Fitting a minibinder to the Pathogenicity locus protein

A phenylalanine stands on a helix of the Pathogenicity locus protein, one turn from an aspartate, so that an oily ring and a negative charge lie side by side. This surface is the target of an 89-residue helical minibinder. All structures and outcomes described here are computed predictions for the interface, not measurements.

Target sequence: MNSEKEILKSLQVIPGIGKSIAGDLYFLGIRSVSDLKNKNPQLLYDKMTHLTGVQHDRCLLYVFRCAVYFASTIKHEKKKLDWWYWKD

Starting binder sequence: MSLEELMARARRRLVRFMIDHLRAGGEVDERAERRYLRLAEREVRRVAREAGLSGGEAEAVRERFKYLYKWMRYRDVPHLERALASLEQ

Here is the predicted structure of the unmutated complex.
Amino acid sequence: MNSEKEILKSLQVIPGIGKSIAGDLYFLGIRSVSDLKNKNPQLLYDKMTHLTGVQHDRCLLYVFRCAVYFASTIKHEKKKLDWWYWKD
Amino acid sequence: MSLEELMARARRRLVRFMIDHLRAGGEVDERAERRYLRLAEREVRRVAREAGLSGGEAEAVRERFKYLYKWMRYRDVPHLERALASLEQ
Repeated sequence: MNSEKEILKSLQVIPGIGKSIAGDLYFLGIRSVSDLKNKNPQLLYDKMTHLTGVQHDRCLLYVFRCAVYFASTIKHEKKKLDWWYWKD
Repeated sequence: MSLEELMARARRRLVRFMIDHLRAGGEVDERAERRYLRLAEREVRRVAREAGLSGGEAEAVRERFKYLYKWMRYRDVPHLERALASLEQ
């Protein structure tokens, strides 16, 4: 059974995911990189606002898009690992 | 006053508590959590009274304030100040 600290560290391997955003993922129920596979980034972002009641920077959505891409593909294109690639 | 406005006011007080705690050099530990939850319970009672909430609705409010703390404990002061500003609009 992995501790919270171990899980947070494992999530930080994802590009653009530091301690704070790893905490966001943990808060959302994500316990591993594989848990992000095929998740909907918009739904993750909306759940943050619903649960916290505060508005979050739209860059968080872009980081979530990048994170789901990272978790959902075997071979990564270098430019798609930059969260700003996922801006609308 | 709407429930939405009552909730925003309550959240501003809770976020402000955390900002003040961190600015005073406080740690994010079990004691800080207990102090937060005591304040949150006062806010639950105020919202429930002023909005006429049922017991079930008041419990939902309590759970949302618990989620807010879980989110805040990973934030630094600048993040929390941005969250506070979003609640003042």

At the start, the binder's third helix lays Tyr67, Lys70 and Trp71 against that ring, target Phe27. Binder Trp71 and Arg75 reach the aspartate, target Asp24, while the binder's first and fourth helices meet a target loop at Gly53 and Val54. Each candidate is made by mutating the working design, meaning the best binder so far.

Assuming the binder acquires His79→Arg in its fourth helix, the complex is predicted to be more stable. The histidine has no lasting contact, whereas the longer, positively charged arginine forms a salt bridge with target Asp24, a likely source of the gain. The binder also shifts, and its Tyr67 replaces its Trp71 as a hydrogen-bond partner of that aspartate. The mutation is carried forward.

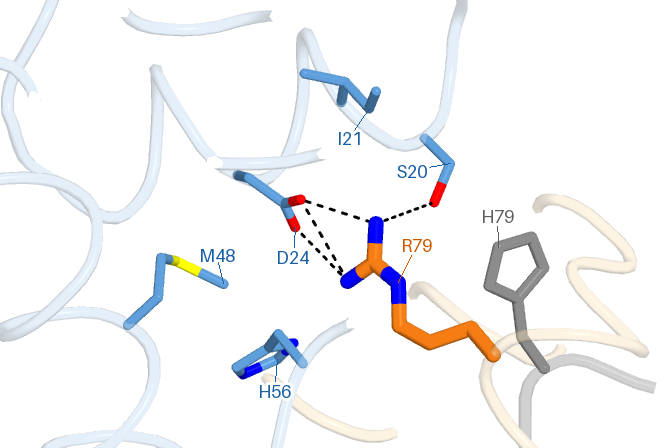
His79→Arg near target Ser20, Asp24 and His56, with the old side chain in gray, the new one in orange and target residues in blue. In every panel, a dashed line is a polar contact in that particular model; the text follows the consensus of the predictions, so the two can differ.

As a variant of the working design, the candidate with Tyr67→Leu and Tyr74→Phe is a far stronger binder in the prediction. Both mutations lie in the third helix. Tyr67 hydrogen-bonds to target Asp24 and touches Phe27, Met48 and Thr52, while leucine settles against target Phe27 and Leu51. Phe74 retains the tyrosine's contacts with target Lys19 and Ser20 and adds Leu8. Side chains without hydroxyls may suit these nonpolar neighbors better, although neither mutation can be credited alone. Both are kept.

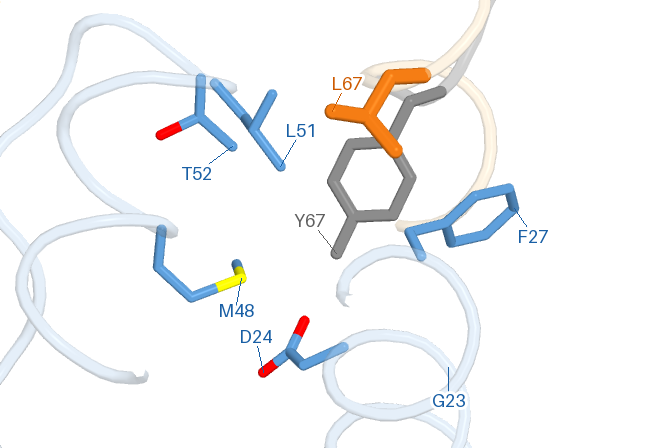
Tyr67→Leu among target Asp24, Phe27, Met48, Leu51 and Thr52.

Lys70→Ala, set against the working design, gives far weaker predicted binding. In the working design, this third-helix lysine lies along target Gly23 and Phe27 and pairs its charge with Asp24. Alanine holds none of these contacts, presumably because it is too short, and binder Arg64 and Leu67 also let go of target His50 and Leu51, respectively. Lysine stays.

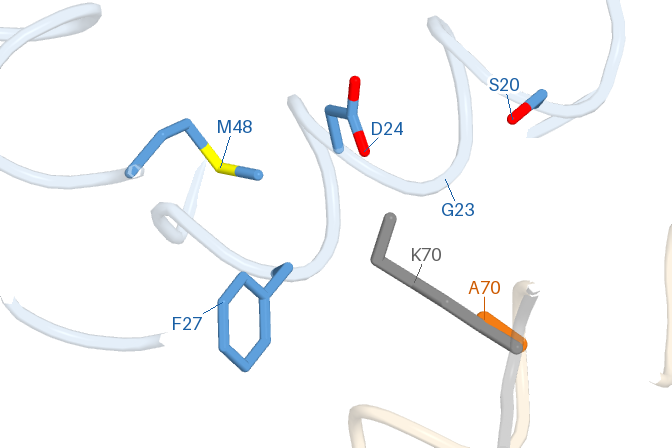
Lys70→Ala beside target Gly23, Asp24 and Phe27.

If the binder takes on Arg82→Asn in its fourth helix, the complex is expected to be about as stable as before. Arginine forms a salt bridge with target Asp57, whereas asparagine only grazes target Gln55 and Asp57. That bridge seems to contribute little, as is common for charge pairs that compete with water. The working design is unchanged.

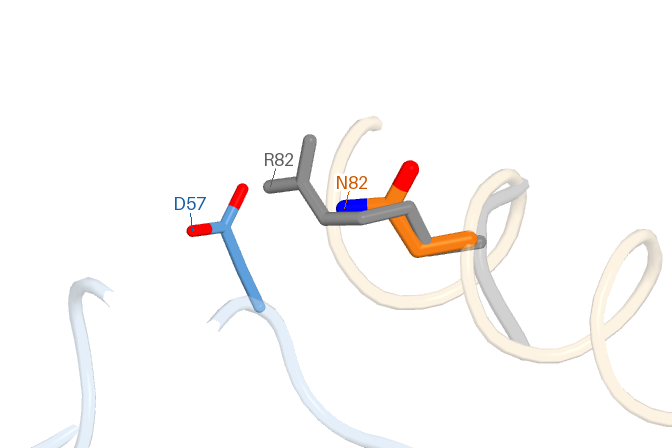
Arg82→Asn next to target Asp57.

The Arg11→Ile variant is modelled as a much weaker binder than the working design. From the first helix, arginine donates a hydrogen bond to the backbone of target Thr52 and rests on Gly53. Isoleucine preserves the glycine contact but has no side-chain donor, and binder Arg64 loses target His50 as well. A long side chain with a polar tip appears to fit better here, and arginine is retained.

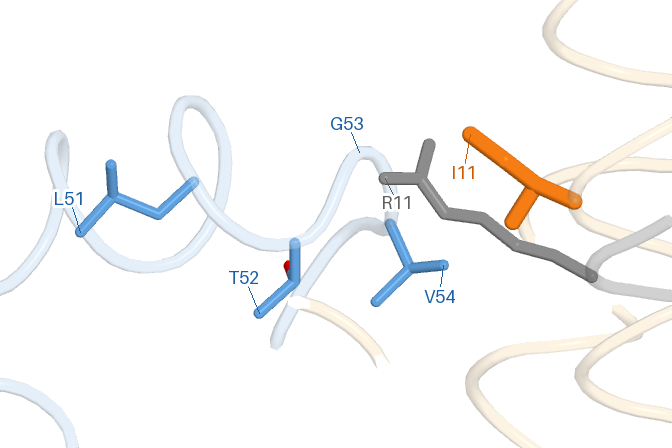
Arg11→Ile by target Thr52 and Gly53.

Compared with the working design, Phe17→Leu is predicted to bind far more weakly. Neither residue at this first-helix position makes a persistent contact with the target, so direct contacts do not explain the result. Binder Arg64 and Leu68 lose their packing against target His50 and Thr52, which may mean that the ring helps hold the binder's helices in place. The mutation is dropped.

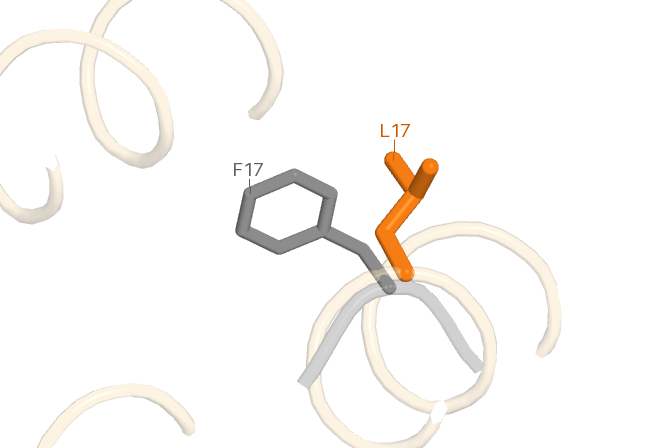
Phe17→Leu, with no target residue near enough to be drawn.

Should the third helix acquire Leu67→Gln and Trp71→His together, the computed complex becomes far less stable. Leucine sits against target Phe27 and Leu51, which glutamine merely brushes. Tryptophan covers target Thr52, Val54 and His56, while the smaller histidine trades Val54 for Phe27. The binder moves, and its Lys70 loses the salt bridge to target Asp24. Reduced hydrophobic bulk is a plausible cause, though each mutation's share is unknown. Neither is kept.

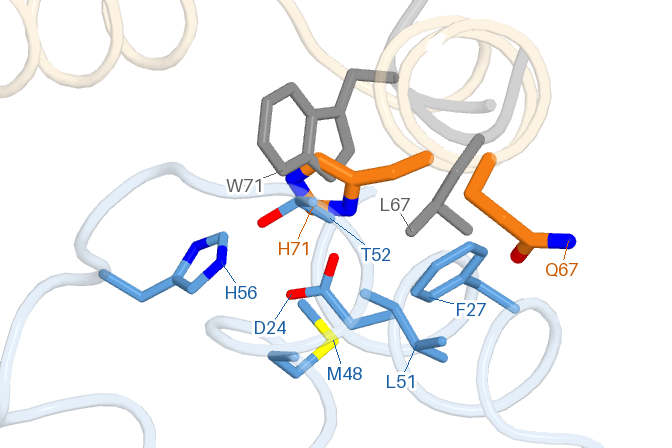
Leu67→Gln and Trp71→His near target Phe27, Leu51, Thr52 and His56, with the old binder laid onto the new pose.

As a variant of the working design, Arg82→Glu is predicted to be about equally effective. The salt bridge to target Asp57 gives way to a hydrogen bond with that residue's backbone, bringing two negative charges close, and binder Trp71 slips off target Val54. Tolerance of even a reversed charge supports the inference that this bridge matters little. Arg82 remains.

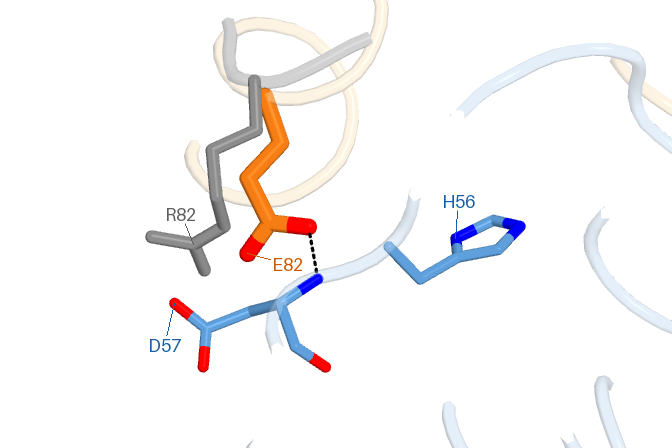
Arg82→Glu alongside target His56 and Asp57.

Arg11→Gln with Asp76→Thr, weighed against the working design, comes out far weaker in predicted binding. Glutamine lacks arginine's hydrogen bond to the backbone of target Thr52 and scarcely reaches Gly53. In the loop after the binder's third helix, threonine gives up aspartate's hydrogen bond and packing with target Ser20. Binder Trp71 gains contacts, but Arg64 and Leu67 lose some. Either mutation could be responsible, and both are set aside.

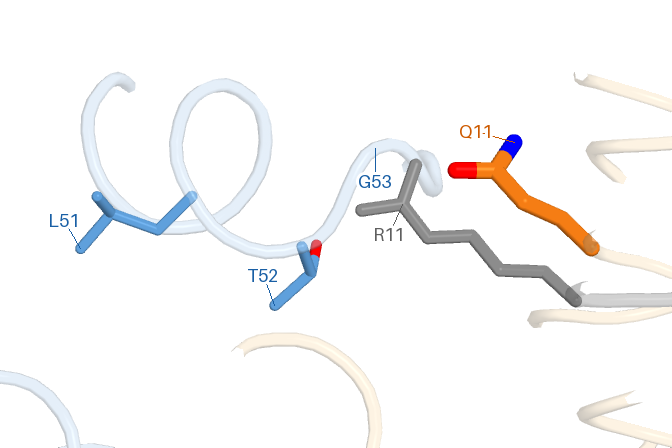
Arg11→Gln facing target Leu51, Thr52 and Gly53.

Assuming the same binder loop acquires Arg75→Gln, the complex is predicted to be far more stable. In the working design, Arg75 no longer holds the target as it does at the start. Glutamine nestles against target Ser20 and hydrogen-bonds to its backbone, its side chain and Asp24. The shorter amide, able both to donate and to accept hydrogen bonds, seems well matched to this polar patch. Binder Trp71 also gains target Asp24, Phe27 and Met48, although binder Arg11 loses its hydrogen bond and Arg64 loosens its hold on target His50. The mutation joins the working design.

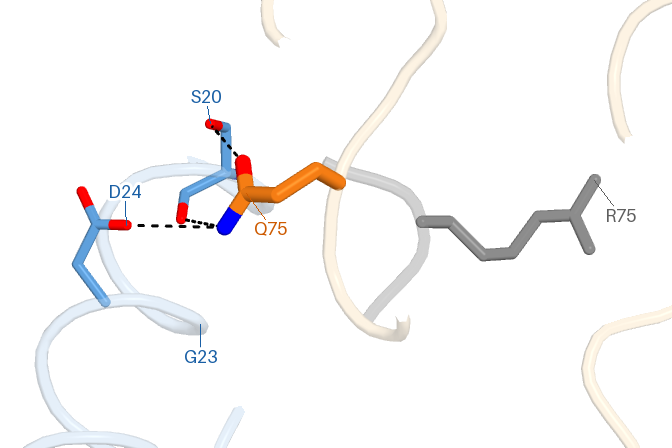
Arg75→Gln at target Ser20, Gly23 and Asp24, with the old binder laid onto the new pose.

The Arg64→Ser variant is expected to bind about as well as this working design. The third-helix arginine hydrogen-bonds to the backbone of target His50, while serine only skims target Leu51, and binder Leu68 comes to rest on target Thr52. The bond appears dispensable, so lost His50 contacts may not be what sets the earlier candidates back. The mutation is not adopted.

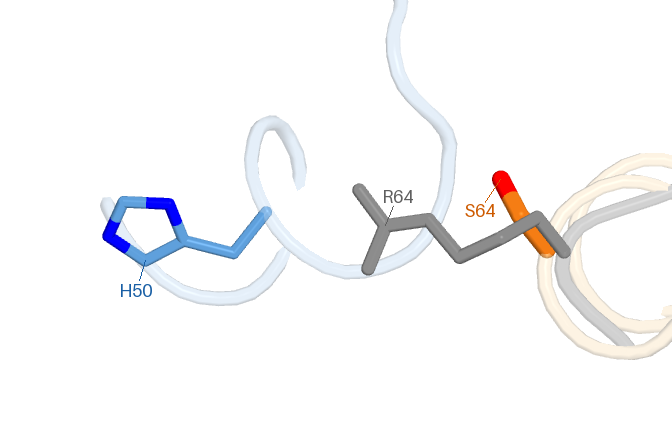
Arg64→Ser near target His50.

Against the working design, Leu68→Lys with Phe74→Lys is computed to be far weaker. Before these third-helix mutations, Leu68 lightly touches target Thr52 and Val54, and Phe74 lies among target Glu4, Leu8, Gly23 and Tyr26. The candidate cannot be placed reliably on the target, so its contacts are unknown. Putting charges where nonpolar side chains sit is probably costly, but the two effects cannot be separated. Both mutations are discarded.

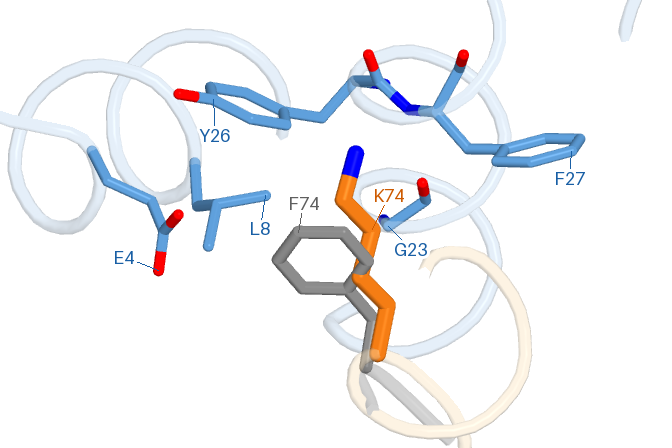
Phe74→Lys among target Glu4, Leu8, Gly23, Tyr26 and Phe27, with the variant laid onto the earlier design's pose.

If the binder receives Lys70→Tyr, the modelled complex is about as stable as before. By this stage the lysine has no salt bridge and simply leans on target Phe27, and tyrosine does the same. Taken with the alanine result, this suggests that the position needs enough bulk to reach the ring more than it needs a charge. The working design keeps lysine.

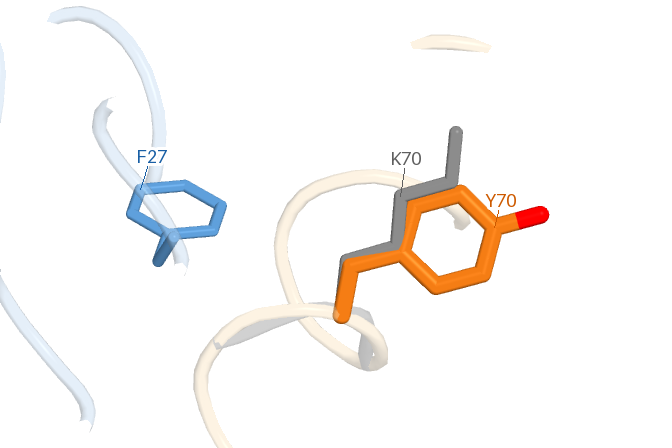
Lys70→Tyr beside target Phe27.

The variant combining Arg64→Ser and Ser86→Arg is, by prediction, roughly as effective a binder as the working design. Position 64 again gives up its bond to the backbone of target His50. In the fourth helix, Arg86 stays against target Gln55 but lacks serine's hydrogen bond to its backbone. Neither bond seems essential, and neither mutation is carried forward.

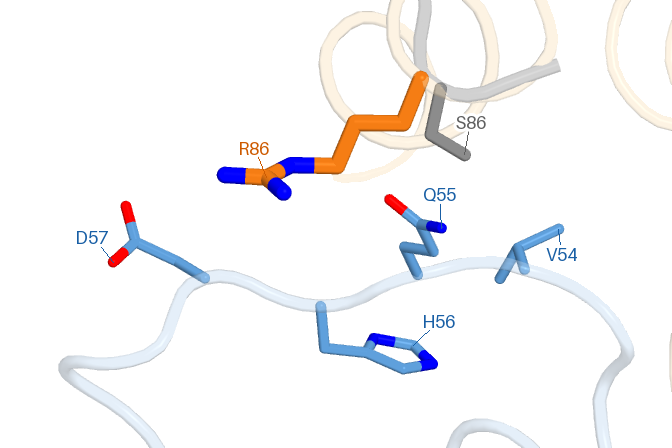
Ser86→Arg along target Val54, Gln55, His56 and Asp57.

Arg11→Leu with Arg79→Asn, compared with the working design, gives far weaker predicted binding. Arg11 rests on target Gly53, which leucine hardly touches. Asn79 keeps a hydrogen bond to target Ser20 but loses arginine's bond to His56 and its salt bridge to Asp24. Binder Gln75 also loses part of its grip on target Ser20. The result agrees with the earlier preference for arginine at each position, without showing which matters more. Both arginines stay.

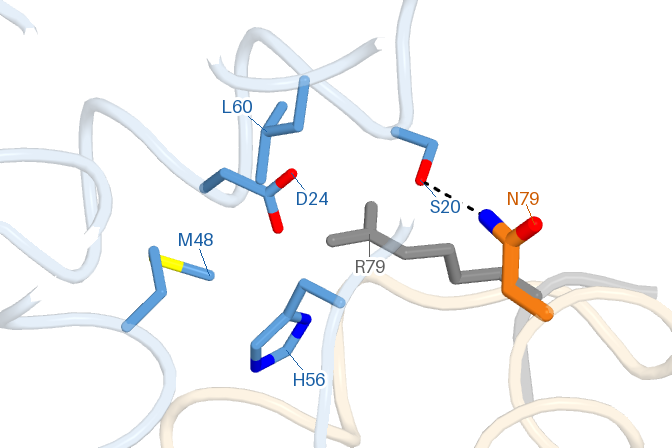
Arg79→Asn near target Ser20, Asp24 and His56.

Assuming the binder acquires Leu67→Ile, the predicted stability of the complex hardly changes. Leucine now makes only glancing contact with target Phe27 and Leu51. Isoleucine sits more closely against both, and binder Leu68 meets target Thr52, yet the added contact brings no clear benefit. Either aliphatic residue seems to serve, and leucine is retained.

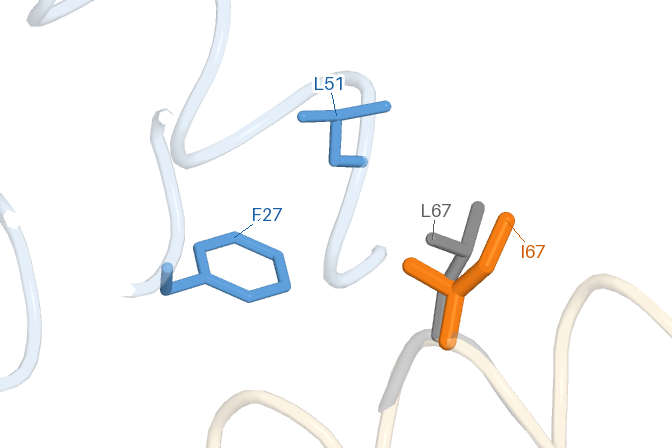
Leu67→Ile next to target Phe27 and Leu51.

As a variant of the working design, Ala83→Val is expected to bind about equally well. Both residues touch target Val54 from the fourth helix, but with valine, binder Ser86 loses its hydrogen bond and packing with target Gln55. The extra bulk appears to be accommodated without advantage, so alanine stays.

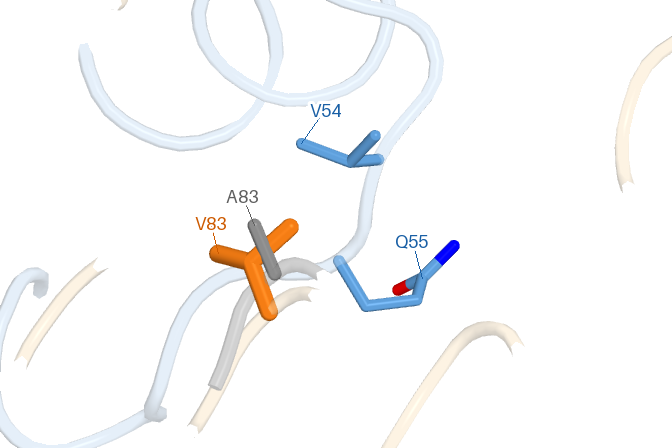
Ala83→Val by target Val54 and Gln55.

The best design overall carries Tyr67→Leu, Tyr74→Phe, Arg75→Gln and His79→Arg. It is predicted to bind far more strongly than the starting design, and its interface is modelled with confidence.

Final binder sequence: MSLEELMARARRRLVRFMIDHLRAGGEVDERAERRYLRLAEREVRRVAREAGLSGGEAEAVRERFKLLYKWMRFQDVPRLERALASLEQ

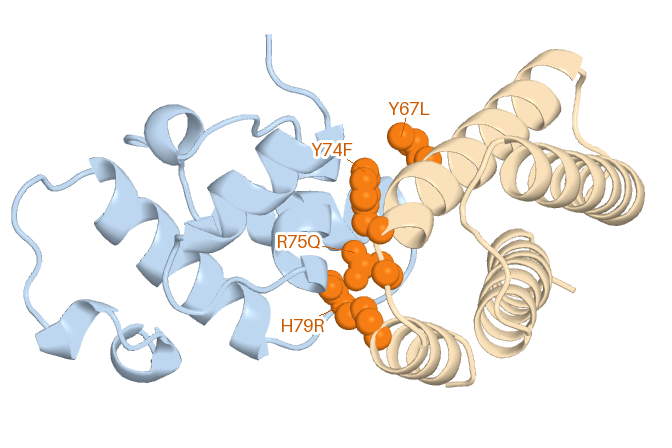
The final complex, with the target in pale blue, the binder in pale orange and the side chains that differ from the start as orange spheres.

The predictions favor a binder that meets target Ser20 and Asp24 with polar groups of suitable reach: glutamine at binder position 75 for hydrogen bonds and arginine at 79 for a salt bridge. Around these they favor hydrophobic cover, with binder Trp71 spanning target Phe27, Met48 and Val54, binder Phe74 against target Leu8 and Tyr26, and leucine or isoleucine at 67, although the evidence for this group comes mostly from paired mutations. Binder position 70 does well with a side chain large enough to reach target Phe27, either lysine or tyrosine. In the binder's first helix, the predictions favor keeping Arg11 beside target Gly53, and Phe17 despite its lack of a steady target contact.

Binder positions 64, 82, 83 and 86 tolerate the substitutions tried. What the predictions disfavor is trimming position 70 to alanine, shortening Arg11, replacing the ring at 17 with leucine, or exchanging pairs of the third helix's hydrophobic residues for polar or charged ones.